# Reading an antibody interface with a DUF2442 protein

The target, a DUF2442 domain-containing protein from Bacillota: MLRPTAVKVEAVCAYQILVEFDNGEKKYFDVEPYIQGEWYGKLRILEYFKKVTTDGFTVVWPDGQDICPDELYDLGKLVS

The starting antibody Fv: VH: QVQLQESGAELVRPGASVKLSCKASGYTFTDYIMNWVKQRPGQGLEWIGNINPFIGKTNYNQKFKDKATLTVDKSSNTAYIQLSSPTSEDSAVYYCTRWDADLDYWGQGTTLTVSA VL: DIQLTQSPALMSASPGEKVTMTCSASSSIDYLYWYQQKPRSSPKPWIYLTDNLASGVPARFSGSGSGTSYSLTISSMEAEDAATYYCQQEDYSSWTFGGGTKLELK

Folding the sequences together gives this model.
């Protein structure tokens, strides 16, 4: 239960974020598959997408859209 | 101001490979996906494919995967489409477009004419 | 491999008439977009995310729909609305355009 948590995030391009975790790892994460349905549709607007922040556990957008913390870490790709 | 300046009209013979360009300015080139769209005279729009300039990932319409190759040059903020073995069916206007859901920008279009 | 079918392919309307055109998807989609194109011009974004008007689009336009059935409506036809309208869906890996509806002024 000591899964790393997101401490820093930025959008790096269309629907891709760079996430830094509390264990020092940095991972690219592809958000696009999660942009489905009305609630997440606003993330298609890149100026809104760029407003991603962290809440200390995962990444979140201003209206409250977020990513499951386990998926964020497990499906992210380490930066070489 | 966002601008997409496409290369000038091209007249080519069948089989002579051709490369069209789309030079972007007024925004961070690597932040946005670039799409390419074909429109034959008097016909509708066909999506050819796209490229993410940051990671280099491409997606193609299956109809065009053996016809078109999409690339970018990040140092010149330019996207390219190369058409292999052109035929008269490739004669069309080719648009580049920087897509964003609520606001996209389109180039002026490049007319390609393939003649015998 | 989503297919979009627009109906009708061609229609005309007199000034002041209500205009409705449709876009049907071969399977359920989340988001639909509309473009307006006039002769000798590149397409212009018109409606995004199903029902939001793009910047500069007159309030007489509206979009609606869900699942496989979508429409664009003009509450009162104006001469400047004569154009070809394309619907488009977008997913993670591809775009699909409909075949277009050409709207002419009667």
């Amino acid at each position: 239960m000591l899964r790393p948590t997101a401490v820093k995030v930025e959008a790096v391009c269309a629907y891709q974020i760079l996430v830094e975790f509390d264990n020092g790892e940095k991972k690219y994460f592809d958000v696009e598959p999660y942009i489905q349905g009305e609630w997440y549709g606003k993330l298609r607007i890149l100026e809104y997408f760029k407003k991603v922040t962290t809440d200390g556990f995962t990444v979140v957008w201003p209206d409250g859209q977020d990513i499951c913390p386990d998926e964020l870490y497990d499906l992210g790709k380490l930066v070489s | 101001q966002v601008q997409l300046q496409e290369s000038g009209a091209e007249l080519v013979r069948p089989g002579a490979s051709v490369k069209l360009s789309c030079k972007a300015s007024g925004y961070t080139f690597t932040d946005y996906i670039m799409n390419w769209v074909k429109q034959r005279p008097g016909q509708g729009l066909e999506w050819i494919g796209n490229i993410n300039p940051f990671i280099g990932k491409t997606n193609y319409n299956q109809k065009f995967k053996d016809k078109a190759t999409l690339t970018v040059d990040k140092s010149s903020n330019t996207a390219y489409i190369q058409l292999s073995s052109p035929t008269s069916e490739d004669s069309a206007v080719y648009y580049c477009t920087r897509w964003d859901a609520d606001l996209d920008y389109w180039g002026q279009g490049t007319t390609l004419t393939v003649s015998a | 491999d989503i297919q979009l079918t627009q109906s009708p392919a061609l229609m005309s309307a007199s000034p002041g008439e209500k205009v409705t055109m449709t876009c049907s998807a071969s399977s359920s989609i989340d988001y639909l977009y509309w473009y307006q194109q006039k002769p000798r011009s590149s397409p212009k974004p018109w409606i995004y995310l199903t029902d939001n008007l793009a910047s500069g689009v007159p309030a007489r336009f509206s979009g609606s729909g869900s699942g496989t059935s979508y429409s664009l409506t003009i509450s009162s036809m104006e001469a400047e609305d004569a154009a070809t309208y394309y619907c488009q869906q977008e997913d993670y890996s591809s775009w699909t355009f409909g075949g277009g509806t050409k709207l002419e002024l009667k």

Numbering is sequential along each chain, and antibody residues are marked VH or VL. On one side of the site, target Val12, Cys13, Ala14 and Tyr28 meet CDR-H1 and CDR-H2. In the middle, target Arg44, Ile45 and Leu46 lie against CDR-H3. On the other side, the target stretch from Glu32 to Gly41 faces VL.

The structures and binding effects described here may be plausible, but all are computed, not measured. Each step makes one or two replacements in the reference, the best design so far, beginning with the starting Fv.

## CDR-L1 and the neighboring CDR-H3

Step 1. What does VL Y31R, an exchange of an aromatic ring for a positive charge in CDR-L1, do?

Result: Predicted binding is about the same, and the reference stays. VL Tyr31 lies against target Gln36, Gly37 and Gly41, hydrogen bonding to the backbone of both glycines. Arginine bonds to the backbone of target Ile35 instead and sits near the like charge of target Arg44, which gains a contact with VH Trp99. Gains and losses may roughly cancel.

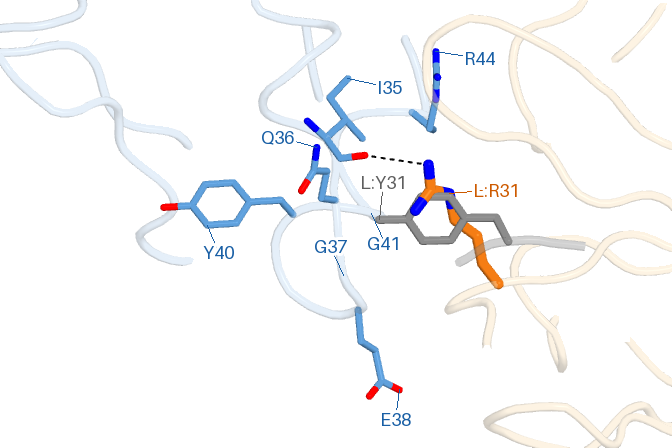
VL Y31R beside target Ile35, Gly37, Gly41 and Arg44, with the old side chain in gray, the new one in orange and target residues in blue. These views use one predicted model apiece and draw its polar contacts as dashes; a bond that most other predictions lack is treated as absent in the text.

Step 2. What happens when two side chains shrink, through VH D102G in CDR-H3 and VL Y31V?

Result: The pair is predicted to strengthen binding greatly, and this design becomes the reference. VH Asp102 touches target Ile45, whereas glycine makes no lasting contact. VL Val31 gives up the tyrosine's hydrogen bonds and rests against target Arg44, which also gains a salt bridge with VL Asp30. Removing a carboxylate from beside a hydrophobic isoleucine may help, although this step alone cannot separate the replacements.

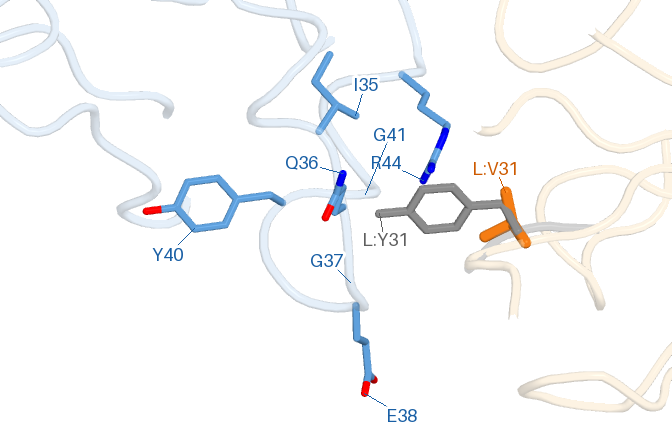
VL Y31V, shown with target Gln36, Gly37, Gly41 and Arg44.

## The VH loops around target Ala14 and Leu46

Step 3. How does the design respond to two tyrosines, VH I55Y in CDR-H2 and VH D100Y in CDR-H3?

Result: Predicted binding is far weaker, so neither is kept. In the reference, VH Ile55 only grazes target Gln16, while VH Asp100 hydrogen bonds to the backbone of target Leu46. The variant cannot be placed reliably on the target, so its contacts are unknown. Losing that bond is one possible cause, as is added bulk at either position.

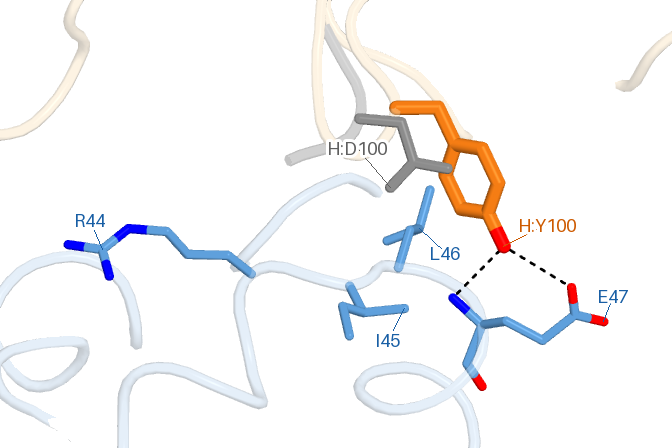
VH D100Y next to target Arg44, Ile45, Leu46 and Glu47.

Step 4. What follows from VH Y32K in CDR-H1?

Result: Predicted affinity decreases sharply, and the tyrosine stays. Its ring rests against target Leu46, and the lysine variant gives no dependable structure for comparison. A flexible, charged side chain is probably a poor substitute for a broad ring beside leucine.

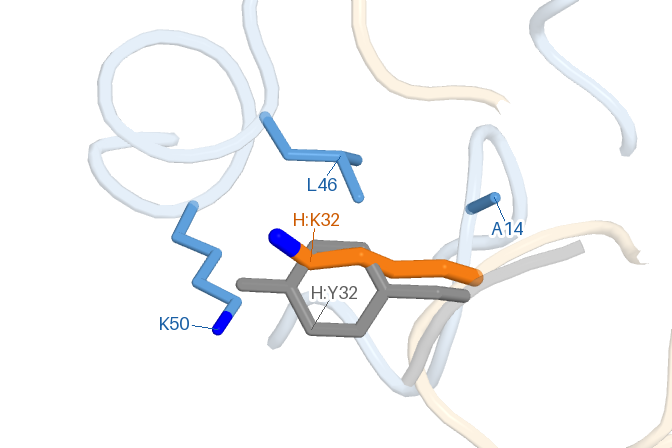
VH Y32K with target Ala14, Leu46 and Lys50.

Step 5. VH N52D keeps the shape of a CDR-H2 side chain but adds a negative charge. What is the effect?

Result: This variant is expected to be a much weaker binder and is set aside. VH Asn52 makes only glancing contact with target Cys13 and Ala14, and the variant's binding geometry is uncertain. Such light contacts do not explain so large a loss, though partly burying a charge could be costly.

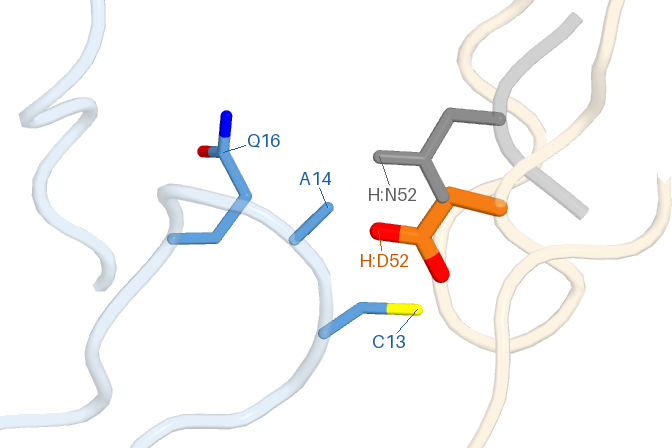
VH N52D near target Cys13, Ala14 and Gln16.

Step 6. What does a larger hydrophobic side chain in CDR-H3, VH A101I, bring?

Result: It is predicted to weaken binding greatly, and the reference holds. VH Ala101 nestles against target Arg44 and Ile45. No trustworthy complex emerges with isoleucine, which suggests that the space suits a methyl group and little more.

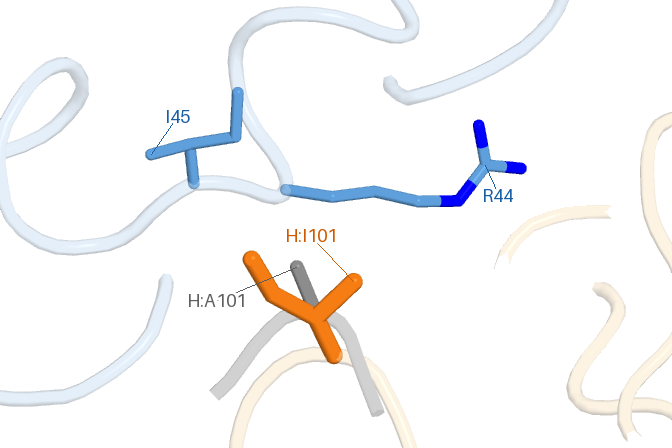
VH A101I facing target Arg44 and Ile45.

## Around target Gly37 and Arg44

Step 7. How does a charge reversal in CDR-L1, VL D30K, play out?

Result: Predicted binding is much weaker, so the replacement is dropped. In the reference, VL Asp30 touches target Gln36, hydrogen bonds to the backbone of target Gly37 and forms a salt bridge with target Arg44. The variant has no reliable placement, but repulsion between lysine and that arginine is a reasonable guess.

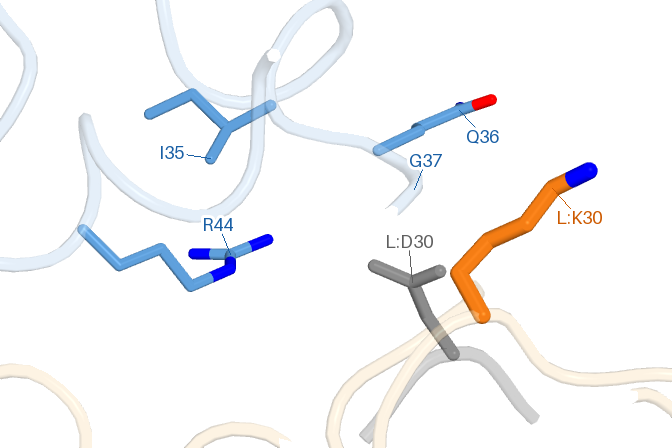
VL D30K with target Ile35, Gln36, Gly37 and Arg44.

Step 8. What if VL V31Y puts the original tyrosine back?

Result: Predicted affinity increases, making this the reference. Where valine touches target Arg44, tyrosine spreads across target Ile35, Gln36, Gly37 and Gly41 and again bonds to the glycine backbones. Glycines leave the main chain accessible, which probably suits a flat ring bearing a hydroxyl. VH Ala101 gains a backbone-to-backbone hydrogen bond with target Arg44, while VL Asp30 loses its salt bridge.

The design now differs from the start only by VH D102G, so that replacement accounts for the predicted gain so far.

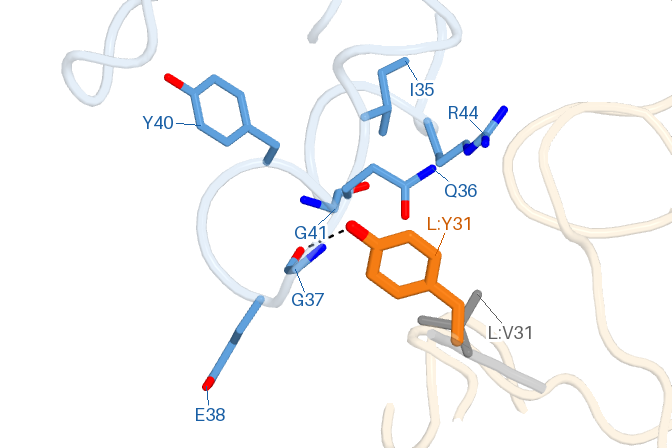
VL V31Y along target Ile35, Gln36, Gly37 and Gly41.

Step 9. What comes of combining VH W99F in CDR-H3 with VL D30G?

Result: The combination is expected to be a stronger binder, and both replacements enter the reference. VH Trp99 touches and hydrogen bonds to target Tyr15; phenylalanine loses the bond but contacts both Tyr15 and target Arg44. VL Gly30 gives up the aspartate's hold on target Gln36 and Gly37, merely brushing Gly37 and Glu38.

Elsewhere, CDR-H2 engages more fully: VH Asn52 bonds to the backbone of target Ala14, VH Ile55 meets target Gln16, and VH Lys57 forms a salt bridge with target Asp30. The salt bridge from VH Asp31 to target Lys50 disappears, as does the packing of VH Ala101 against target Arg44 and of VL Tyr31 against target Gln36. The smaller side chains may let the Fv settle differently, but neither can be credited alone.

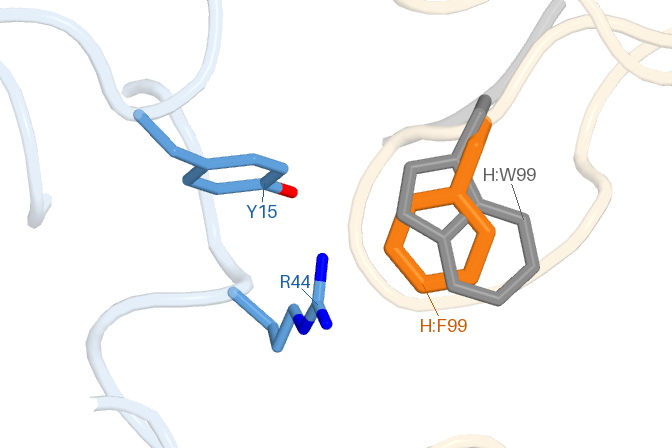
VH W99F with target Tyr15 and Arg44.

## The hydrophobic contacts at target Tyr28, Ile45 and Leu46

Step 10. How does VH I55L fare alongside the framework replacement VL Y48P?

Result: Predicted affinity decreases steeply, leaving the reference unchanged. VH Leu55 keeps the contact with target Gln16 and adds target Tyr28, while proline loses the faint contact of VL Tyr48 with target Ile45. VL Tyr31 shifts from target Gly37 toward Glu38, VL Tyr92 bonds to target Gln36, and VH Ala101 loses its backbone bond to target Arg44. Despite the new contacts, proline may distort the framework supporting the loops, though its effect is not isolated.

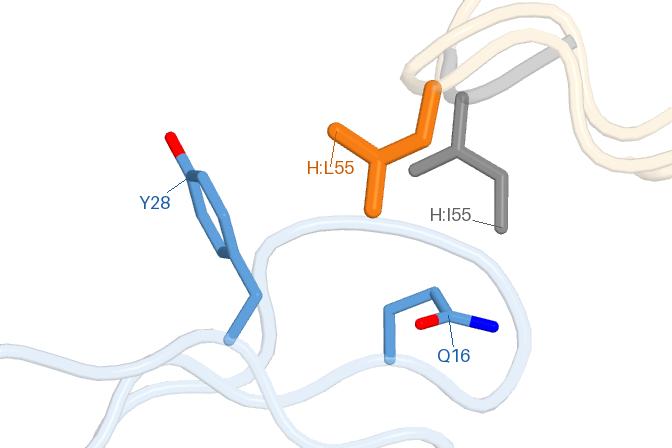
VH I55L beside target Gln16 and Tyr28.

Step 11. What is the effect of VH Y32P together with VL G30L?

Result: These replacements are predicted to weaken binding greatly and are not carried forward. VH Pro32 still touches target Leu46, and VL Leu30 reaches target Gln36. Some earlier contacts return, including the salt bridge from VH Asp31 to target Lys50, but the CDR-H2 contacts gained in step 9 vanish. That trade suggests CDR-H2 engagement matters more, whichever replacement disturbs it.

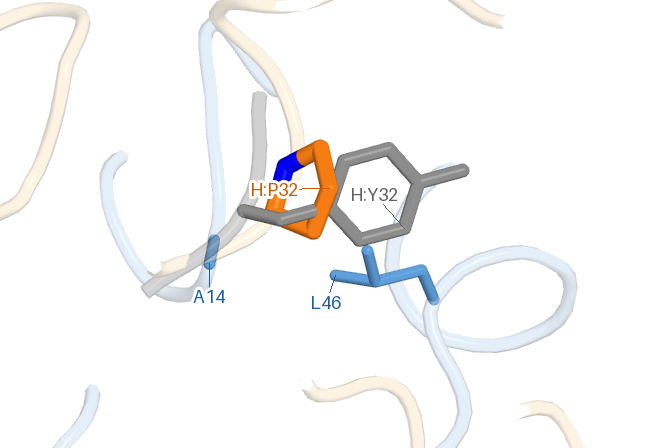
VH Y32P near target Ala14 and Leu46.

Step 12. What does a longer, polar side chain do in VH A101Q?

Result: Predicted binding is far weaker, and alanine remains. Glutamine keeps the contact with target Ile45 but loses the backbone bond to target Arg44. VH Phe99 also parts from target Tyr15, and VL Tyr31 from target Gly37. New hydrogen bonds, from VL Tyr31 to target Glu38 and VL Glu90 to target Arg44, apparently do not compensate. As with isoleucine, size seems the likely problem.

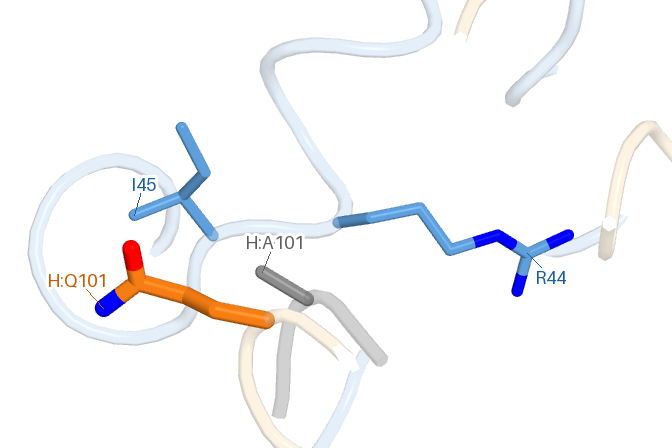
VH A101Q alongside target Arg44 and Ile45.

Step 13. How do two conservative enlargements, VH F54W in CDR-H2 and VH D100E, compare with the reference?

Result: The variant is expected to be a weaker binder and is not adopted. Tryptophan covers target Val12, Cys13 and Tyr28 as phenylalanine does. Glutamate preserves the bond to the backbone of target Leu46 and also leans against that residue. However, VH Ile33 loses contact with target Ala14, perhaps because one or both larger side chains nudge the surfaces apart.

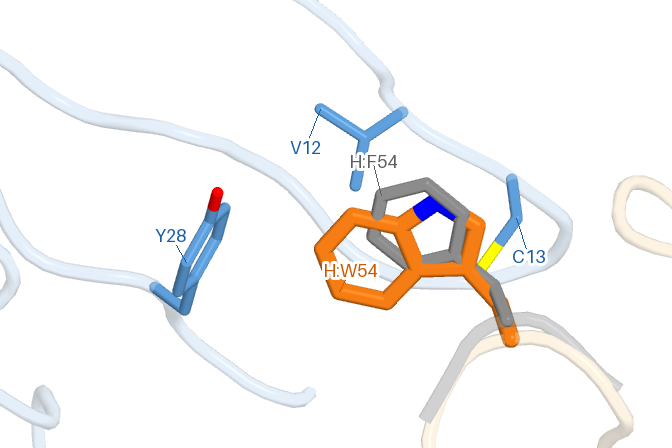
VH F54W against target Val12, Cys13 and Tyr28.

Step 14. What happens with two tryptophans, VH Y32W and, in CDR-L2, VL L49W?

Result: Predicted affinity decreases by a wide margin, and the reference stands. There, VH Tyr32 meets target Leu46, and VL Leu49 fits against target Gly41 and Ile45. The variant's arrangement on the target is unresolved, so crowding by either large ring is only an inference.

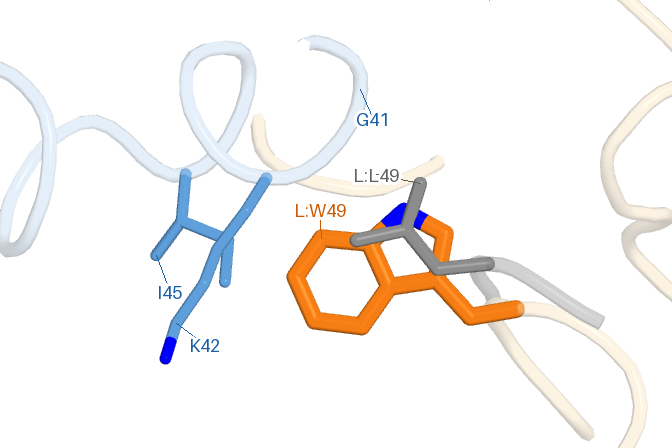
VL L49W with target Gly41, Lys42 and Ile45.

Step 15. What do the more polar side chains of VH F54H and VL L49R do?

Result: Together they are predicted to weaken binding severely, and neither is retained. VH Phe54 covers target Val12, Cys13 and Tyr28, while VL Leu49 adjoins target Gly41 and Ile45. No reliable structure shows the new contacts, but both patches are largely nonpolar and may offer little in return for stripping water from polar groups.

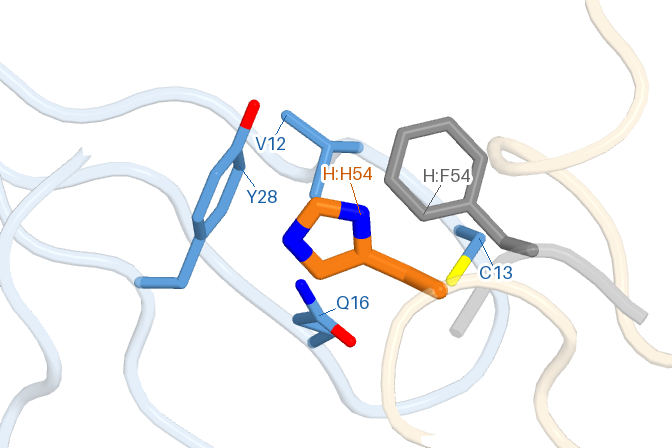
VH F54H among target Val12, Cys13, Gln16 and Tyr28.

## The whole interface

The best design is the reference from step 9, carrying VH W99F, VH D102G and VL D30G. Its predicted binding is far stronger than that of the start, and its interface is modelled with confidence.

Its sequence: VH: QVQLQESGAELVRPGASVKLSCKASGYTFTDYIMNWVKQRPGQGLEWIGNINPFIGKTNYNQKFKDKATLTVDKSSNTAYIQLSSPTSEDSAVYYCTRFDAGLDYWGQGTTLTVSA VL: DIQLTQSPALMSASPGEKVTMTCSASSSIGYLYWYQQKPRSSPKPWIYLTDNLASGVPARFSGSGSGTSYSLTISSMEAEDAATYYCQQEDYSSWTFGGGTKLELK

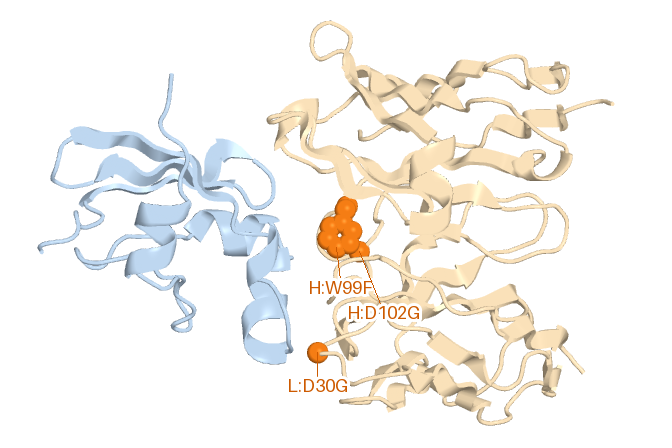
The whole final complex, with the target in pale blue, the binder in pale orange and side chains that differ from the start as orange spheres.

At the center of the site, the predictions favor a compact CDR-H3. The clearest gain comes from glycine in place of aspartate at VH 102, near target Ile45. A small VH Ala101 and an acidic VH Asp100 bond to the target backbone at Arg44 and Leu46, respectively. VH Phe99, favored jointly with VL Gly30, touches target Tyr15 and Arg44, and VL Glu90 pairs with that arginine's charge.

Around this center, they favor moderately sized aromatic and hydrophobic side chains: VH Phe54 on target Val12, Cys13 and Tyr28, VH Tyr32 on target Leu46, VL Leu49 on target Ile45, and VL Tyr31 over target Gly37 and Gly41. A neutral VH Asn52 bonds to the backbone of target Ala14, and a positive VH Lys57 meets target Asp30 and Glu32.

The predictions argue against bulk at VH 101, lysine at VH 32 or VL 30, and aspartate at VH 52. With less certainty, since these replacements come only in pairs, they also disfavor proline at VH 32 or VL 48, a larger residue at VH 100, and larger or more polar side chains at VH 54 and VL 49.